The surface that this binder covers on its target, a bacterial DinB-like domain-containing protein, is mostly helical. It includes a stretch bearing proline, phenylalanine, glycine and tyrosine, a cluster of histidines, and a run of asparagines where a loop meets a strand. The binder is a helical minibinder of 80 residues.

Target sequence: MLQRPGCEEYSPFFTGYICQVPEGDYLSFLHGQLDAVDALFSPITDEQGLYRYEPGKWSLKEILGHMTDTERIMSYRMLRIARGDTTNLPGFDQDVYITNASFDELSMEDLLKDFQAVRQATFSLLQTISEAAWSRKGIANNNEISARAIAYVIAGHAQHHLGVIQQKYNY

Starting design: MSEEMRKLAEAMLKAIELLRENGKISDETYQKLYKISEGIFDDENLPDQIYNKVMKVQDIALKEGVLDEFNKLVKEALAQ

Every structure and binding effect described here is computed by a model, and none is an experimental measurement. Each mutant is compared with the working design, the best so far, which at first is the starting design.

Binder Asp59, in helix 3, only grazes target Asn141. Would changing aspartate 59 to lysine make the design bind less well?

Result: Yes, it is predicted to bind less well. The mutant has no reliable placement on the target, so contacts cannot tell us why. Asp59 stays.

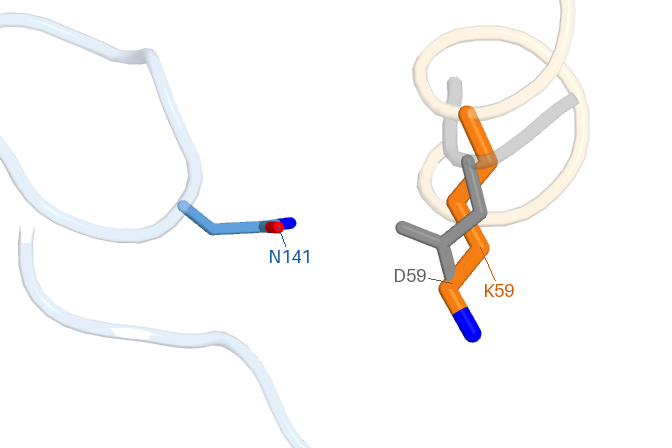
Aspartate 59 to lysine beside target Asn141, with the old side chain gray, the new one orange and target residues blue. These views use one predicted model apiece and draw its polar contacts as dashes; the text goes by what most predictions agree on, which may be fewer bonds.

Binder Asn71, in helix 4, brushes target Phe13, Asn142 and Asn143. Is asparagine 71 to glutamate expected to enhance or reduce affinity?

Result: It is expected to reduce it, and we keep Asn71. How the mutant sits is uncertain, but a negative charge may be poorly accommodated beside these uncharged residues.

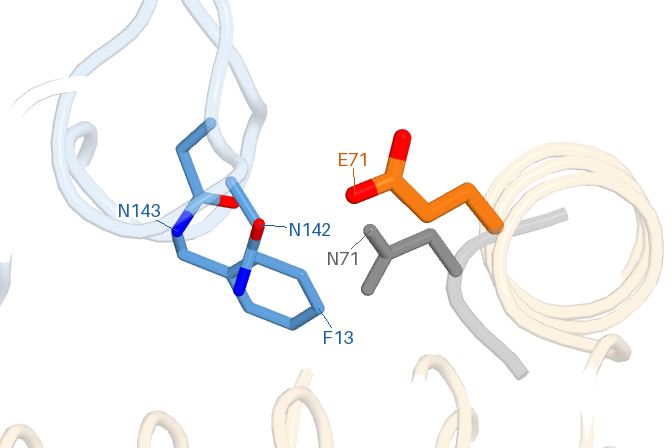
Asparagine 71 to glutamate, with target Phe13, Asn142 and Asn143.

Binder Leu62, in helix 3, makes slight contact with target Asn142. With leucine 62 to arginine, should we expect to keep, gain or lose binding?

Result: A loss is predicted, so Leu62 remains. No dependable bound arrangement emerges, and so faint an original contact hardly explains the loss.

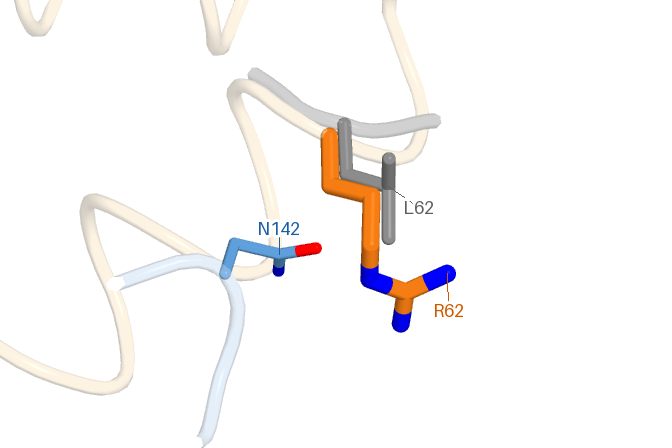
Leucine 62 to arginine, overlaid on the earlier pose beside target Asn142.

Binder Asp48, early in helix 3, hydrogen-bonds to target Tyr17, His66, His157 and His161 and rests against Gln94. Would aspartate 48 to leucine bind better or worse?

Result: Worse, by prediction, and the mutant cannot be placed with confidence. A leucine side chain cannot form hydrogen bonds, so it probably leaves this polar cluster unsatisfied. We keep Asp48.

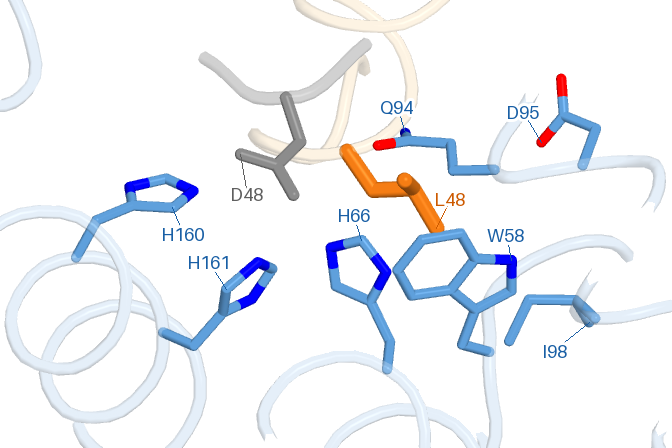
Aspartate 48 to leucine, overlaid on the earlier pose among target residues including His66, Gln94, His160 and His161.

Binder Leu46, in the loop before helix 3, lies against target Val164. If we change leucine 46 to asparagine, is the complex more or less stable?

Result: More stable in the model, and this becomes the working design. Asn46 hydrogen-bonds to target His160, which suggests that a polar group is useful here. Binder Glu4, Met12 and Pro47 gain contacts with target Thr15, Phe13 and Gly16 respectively, while binder Tyr51 loses its packing against Phe13 and its bonds to the target backbone. The gain may therefore reflect a wider resettling.

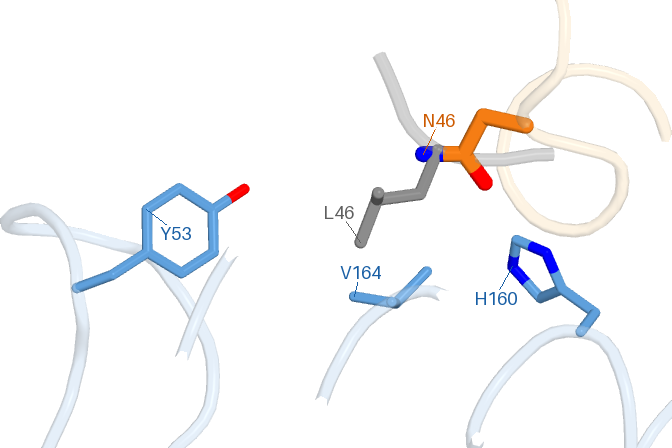
Leucine 46 to asparagine, with target Tyr53, His160 and Val164.

Binder Asn71 now lightly touches target Phe13 and Asn142. Is asparagine 71 to histidine tolerated without loss of affinity?

Result: Yes, with predicted affinity about unchanged, and it is not carried forward. His71 settles against target Asn142, and binder Leu8 reaches target Pro12. Binder Gln58 gains a bond to the backbone of target Asn141 but leaves Phe13, so the changes may cancel.

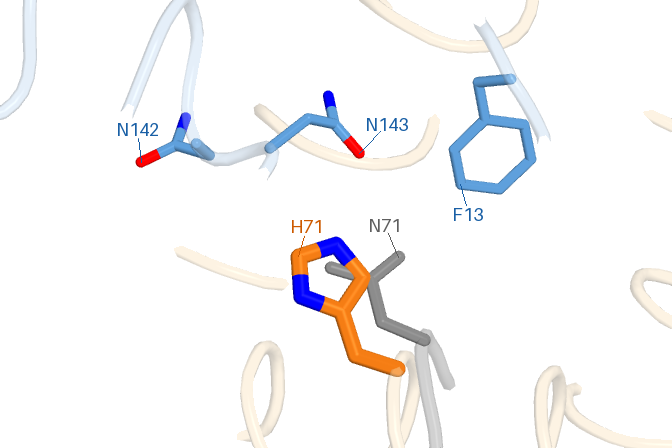
Asparagine 71 to histidine, with target Phe13, Asn142 and Asn143.

Binder Met5, in helix 1, lies over target Thr15 and Gly16. Would methionine 5 to arginine bind less well than the working design?

Result: Yes, the model has it binding less well, so Met5 stays. Arg5 finds no lasting partner, binder Asn46 loses its bond to target His160, and binder Pro47 leaves target Gly16. This small uncharged patch probably favors a nonpolar cover.

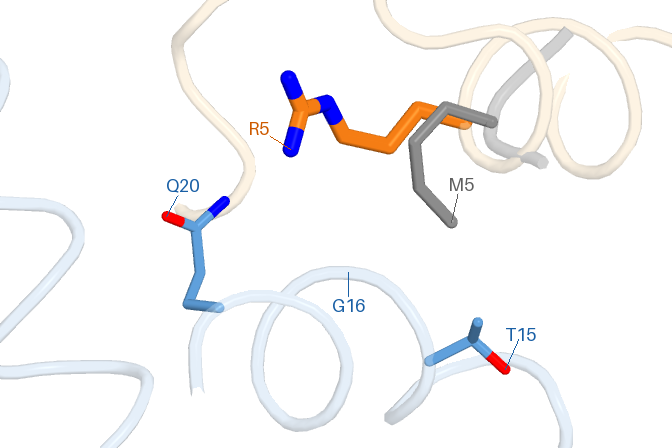
Methionine 5 to arginine, with target Thr15, Gly16 and Gln20.

Binder Gln58, in helix 3, leans on target Phe13 and hydrogen-bonds to Asn143. Should glutamine 58 to asparagine enhance or reduce affinity?

Result: It is expected to reduce it greatly, and we keep Gln58. The mutant has no trustworthy pose. Asparagine retains the amide but is one carbon shorter, perhaps too short to lie along the ring and still reach its partner.

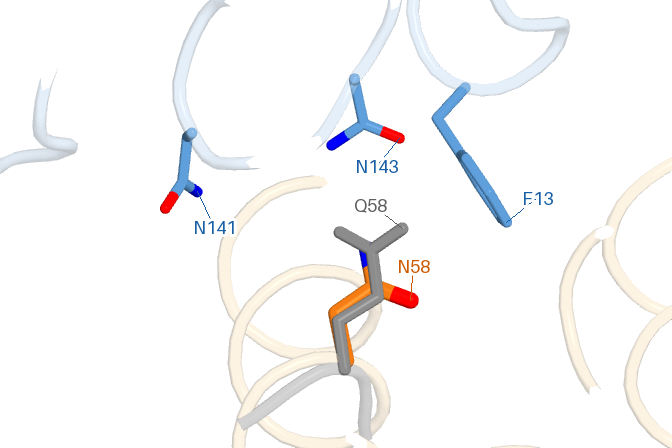
Glutamine 58 to asparagine, overlaid on the earlier pose with target Phe13, Asn141 and Asn143.

Binder Asn45, in the loop before helix 3, scarcely reaches target His160. Is asparagine 45 to leucine likely to keep, gain or lose binding?

Result: It is predicted to lose a great deal, with no reliable docking, so Asn45 remains. The contacts do not explain this, though the loop may need a small polar residue to hold its shape.

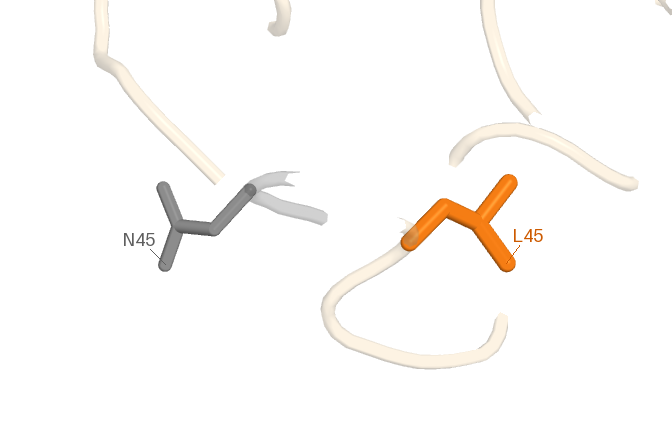
Asparagine 45 to leucine, overlaid on the earlier pose, with no target residue near enough to draw.

Binder Met1, at the chain's start, has no persistent target contact, while Asp48 bonds to target Tyr17, His66 and His161 and also presses against Tyr17. Would methionine 1 to isoleucine together with aspartate 48 to tyrosine bind better or worse?

Result: Far worse in the prediction, with no convincing placement, and neither is kept. The substitutions are not separated, but a bulky ring replacing the carboxylate is the likelier cause, consistent with the leucine mutant at position 48.

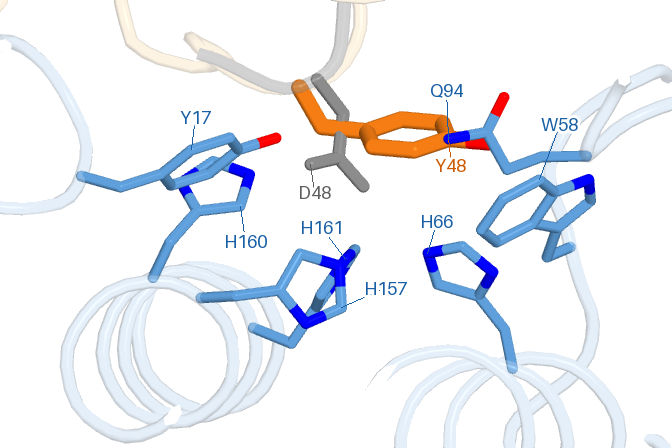
Aspartate 48 to tyrosine, among target residues including Tyr17, His66, His157 and His161.

Return to binder Gln58, between target Phe13 and Asn143. With glutamine 58 to glutamate, would the complex be more or less stable?

Result: Much less stable, as computed, and its arrangement is uncertain. Gln58 stays. Glutamate has the same reach but adds a charge and cannot donate a hydrogen bond. Taken with the asparagine mutant, this suggests that both length and a neutral amide matter.

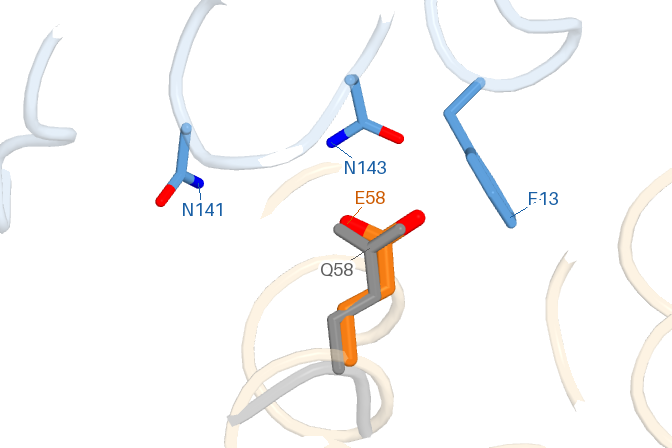
Glutamine 58 to glutamate, overlaid on the earlier pose with target Phe13, Asn141 and Asn143.

Binder Pro47, at the start of helix 3, touches target Gly16, Tyr17 and His160. Is proline 47 to leucine tolerated without loss of affinity?

Result: Yes, and predicted affinity improves greatly, making this the working design. Leu47 keeps those contacts, reaches target Gln20 and hydrogen-bonds through its backbone to His160. Binder Asn46 gives up its own bond to that histidine, and binder Asp48 its packing against target Tyr17. The larger nonpolar side chain probably fills this space more fully.

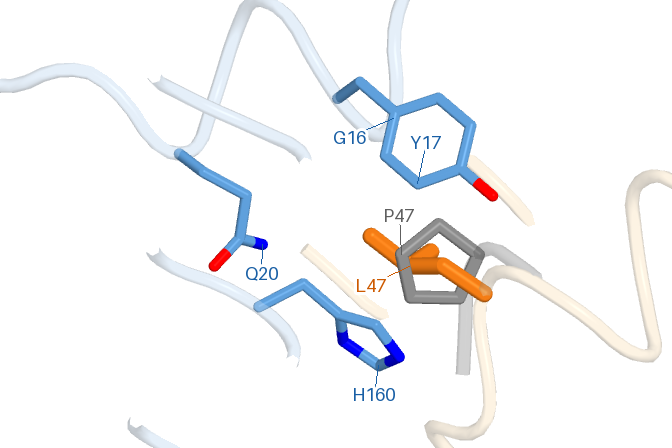
Proline 47 to leucine, with target Gly16, Tyr17, Gln20 and His160.

Binder Asn45 still only skims target His160. Would asparagine 45 to aspartate bind less well?

Result: No, it is predicted to bind about as well, and the working design stands. Asp45 touches target His160 just as faintly, and the backbone of binder Leu47 gains a bond to target Tyr17. Unlike leucine, aspartate is small and polar, which may preserve the loop.

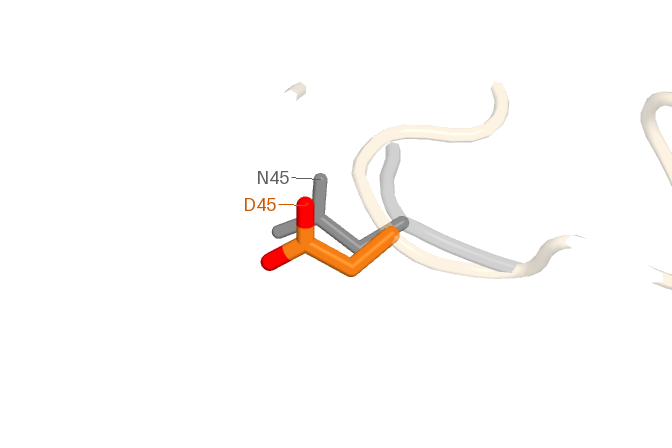
Asparagine 45 to aspartate, with no target residue near enough to draw.

Binder Val54, in helix 3, rests on target Phe13, and binder Asn71 grazes target Phe13, Asn142 and Asn143. Is valine 54 to serine, together with asparagine 71 to histidine, expected to enhance or reduce affinity?

Result: It is expected to enhance it, and both enter the working design. Ser54 still meets target Phe13, and His71 hydrogen-bonds to the backbone of target Asn142. Binder Leu8 gains contact with target Pro12, and binder Asn52 packs and bonds with target Gln94. Histidine alone makes little difference in an earlier design and serine is untested alone, so the credit belongs to the pair.

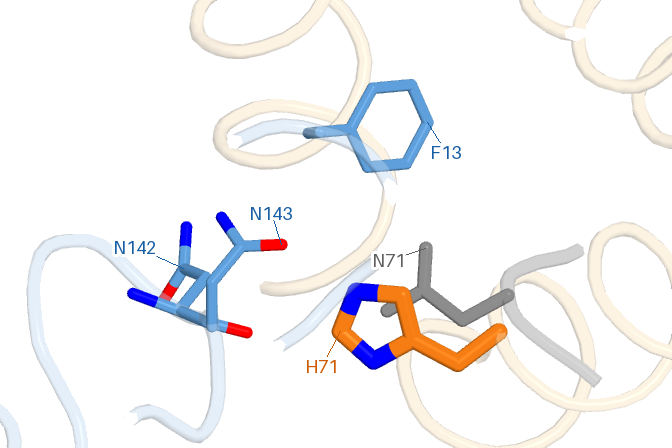
Asparagine 71 to histidine in the double mutant, with target Phe13, Asn142 and Asn143.

Binder Leu47 sits among target Gly16, Tyr17, Gln20 and His160. Should leucine 47 to lysine keep, gain or lose binding?

Result: A large loss is predicted, and Leu47 stays. Lys47 holds no steady contact, and binder Asp48, Asn52 and Met55 lose interactions with target His66, Gln94 and Phe13 respectively. The cost of burying a charge here may unsettle the wider interface.

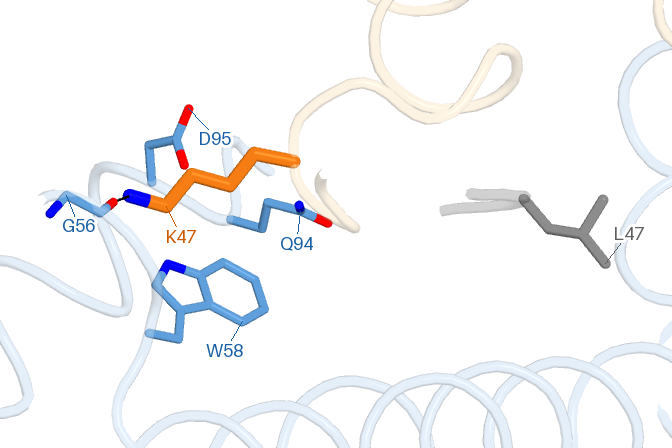
Leucine 47 to lysine, with the earlier binder overlaid on the new pose near target Gly56, Trp58, Gln94 and Asp95.

Binder Ser54 lies against target Phe13. Would serine 54 to alanine bind better or worse?

Result: Neither, as predicted binding is about the same, and we keep Ser54. Ala54 also touches target Phe13, so the hydroxyl appears dispensable. Binder Tyr51 gains contact with that ring and binder Gln58 bonds to the backbone of target Asn141, while binder Asn52 and Met55 part from target Gln94 and Asn141 respectively.

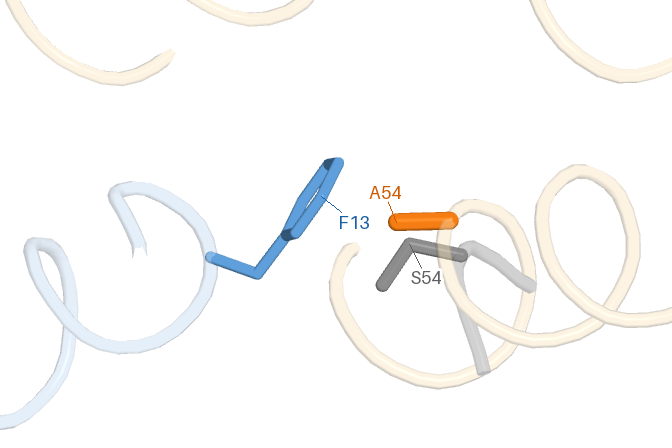
Serine 54 to alanine, beside target Phe13.

Binder Met12, in helix 1, and Met55, in helix 3, both press on target Phe13, and Met55 also meets target Asn141. With methionine 12 to tryptophan and methionine 55 to asparagine, is the complex more or less stable?

Result: Far less stable in the model, so neither is kept. Trp12 still touches target Phe13, and binder Asn55, Leu47 and His71 gain hydrogen bonds to target Asn141, Tyr17 and Asn143. Yet position 55 leaves Phe13, and binder Met5, Leu47 and Tyr51 lose packing against target Gly16, Gln20 and Tyr17. Lost packing seems to outweigh the new bonds, though neither substitution can be singled out.

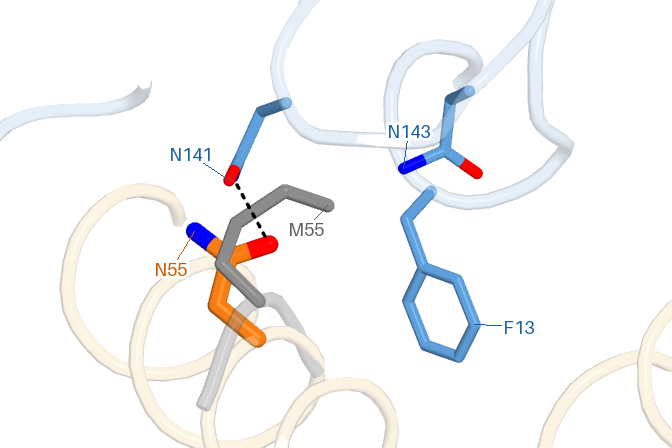
Methionine 55 to asparagine, with target Phe13, Asn141 and Asn143.

Binder Leu47 covers target Gly16, Tyr17, Gln20 and His160, and binder Asp59 now hydrogen-bonds to target Asn142. Are leucine 47 to glutamine and aspartate 59 to serine tolerated together without loss of affinity?

Result: No, predicted affinity falls, and the working design stands. Gln47 bonds to the backbone of target Phe13 and retains Gly16 and Tyr17, but not Gln20 or His160. Ser59 has no lasting partner, and binder Met5 leaves target Gly16. Either substitution could be responsible.

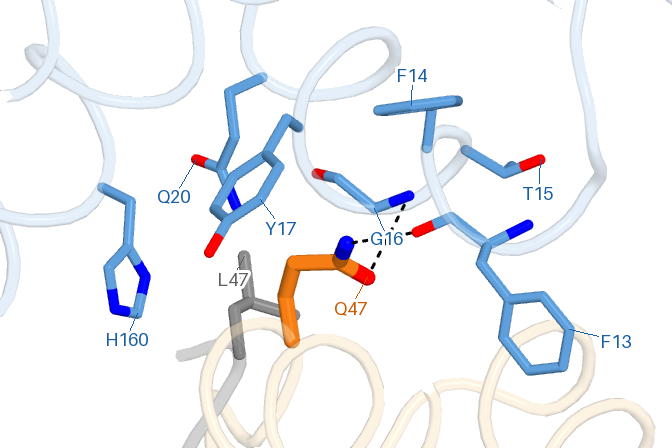
Leucine 47 to glutamine, with target residues including Phe13, Gly16, Tyr17, Gln20 and His160.

The best design overall carries leucine 46 to asparagine, proline 47 to leucine, valine 54 to serine and asparagine 71 to histidine. It is predicted to bind far better than the starting design, and its interface is modelled with confidence.

Final design: MSEEMRKLAEAMLKAIELLRENGKISDETYQKLYKISEGIFDDENNLDQIYNKSMKVQDIALKEGVLDEFHKLVKEALAQ

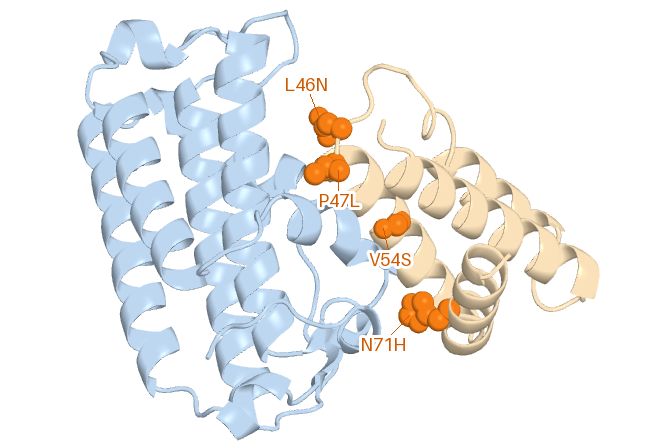
The final complex, with the target pale blue, the binder pale orange and side chains that differ from the start as orange spheres.

What, then, does this target want from a binder? The predictions favor a largely nonpolar cradle around target Phe13, supplied by binder Leu8, Met12, Met55, Phe70 and Val74, with serine or alanine serving about equally at 54. They favor leucine at binder position 47, spanning target Gly16, Tyr17, Gln20 and His160, and aspartate at 48, bonding to target Tyr17, His66 and His161. At 58 they favor glutamine, whose neutral amide reaches target Asn143. The binder's loop does well with asparagine or aspartate at 45 and asparagine at 46, and histidine at 71, facing target Asn142, is favored in company with serine at 54.

The predictions argue against positive charge at binder positions 5, 47, 59 and 62, glutamate at 58 or 71, a shorter amide at 58, leucine at 45, and nonpolar or bulky replacements at 48. They also caution against giving up close packing in exchange for extra hydrogen bonds.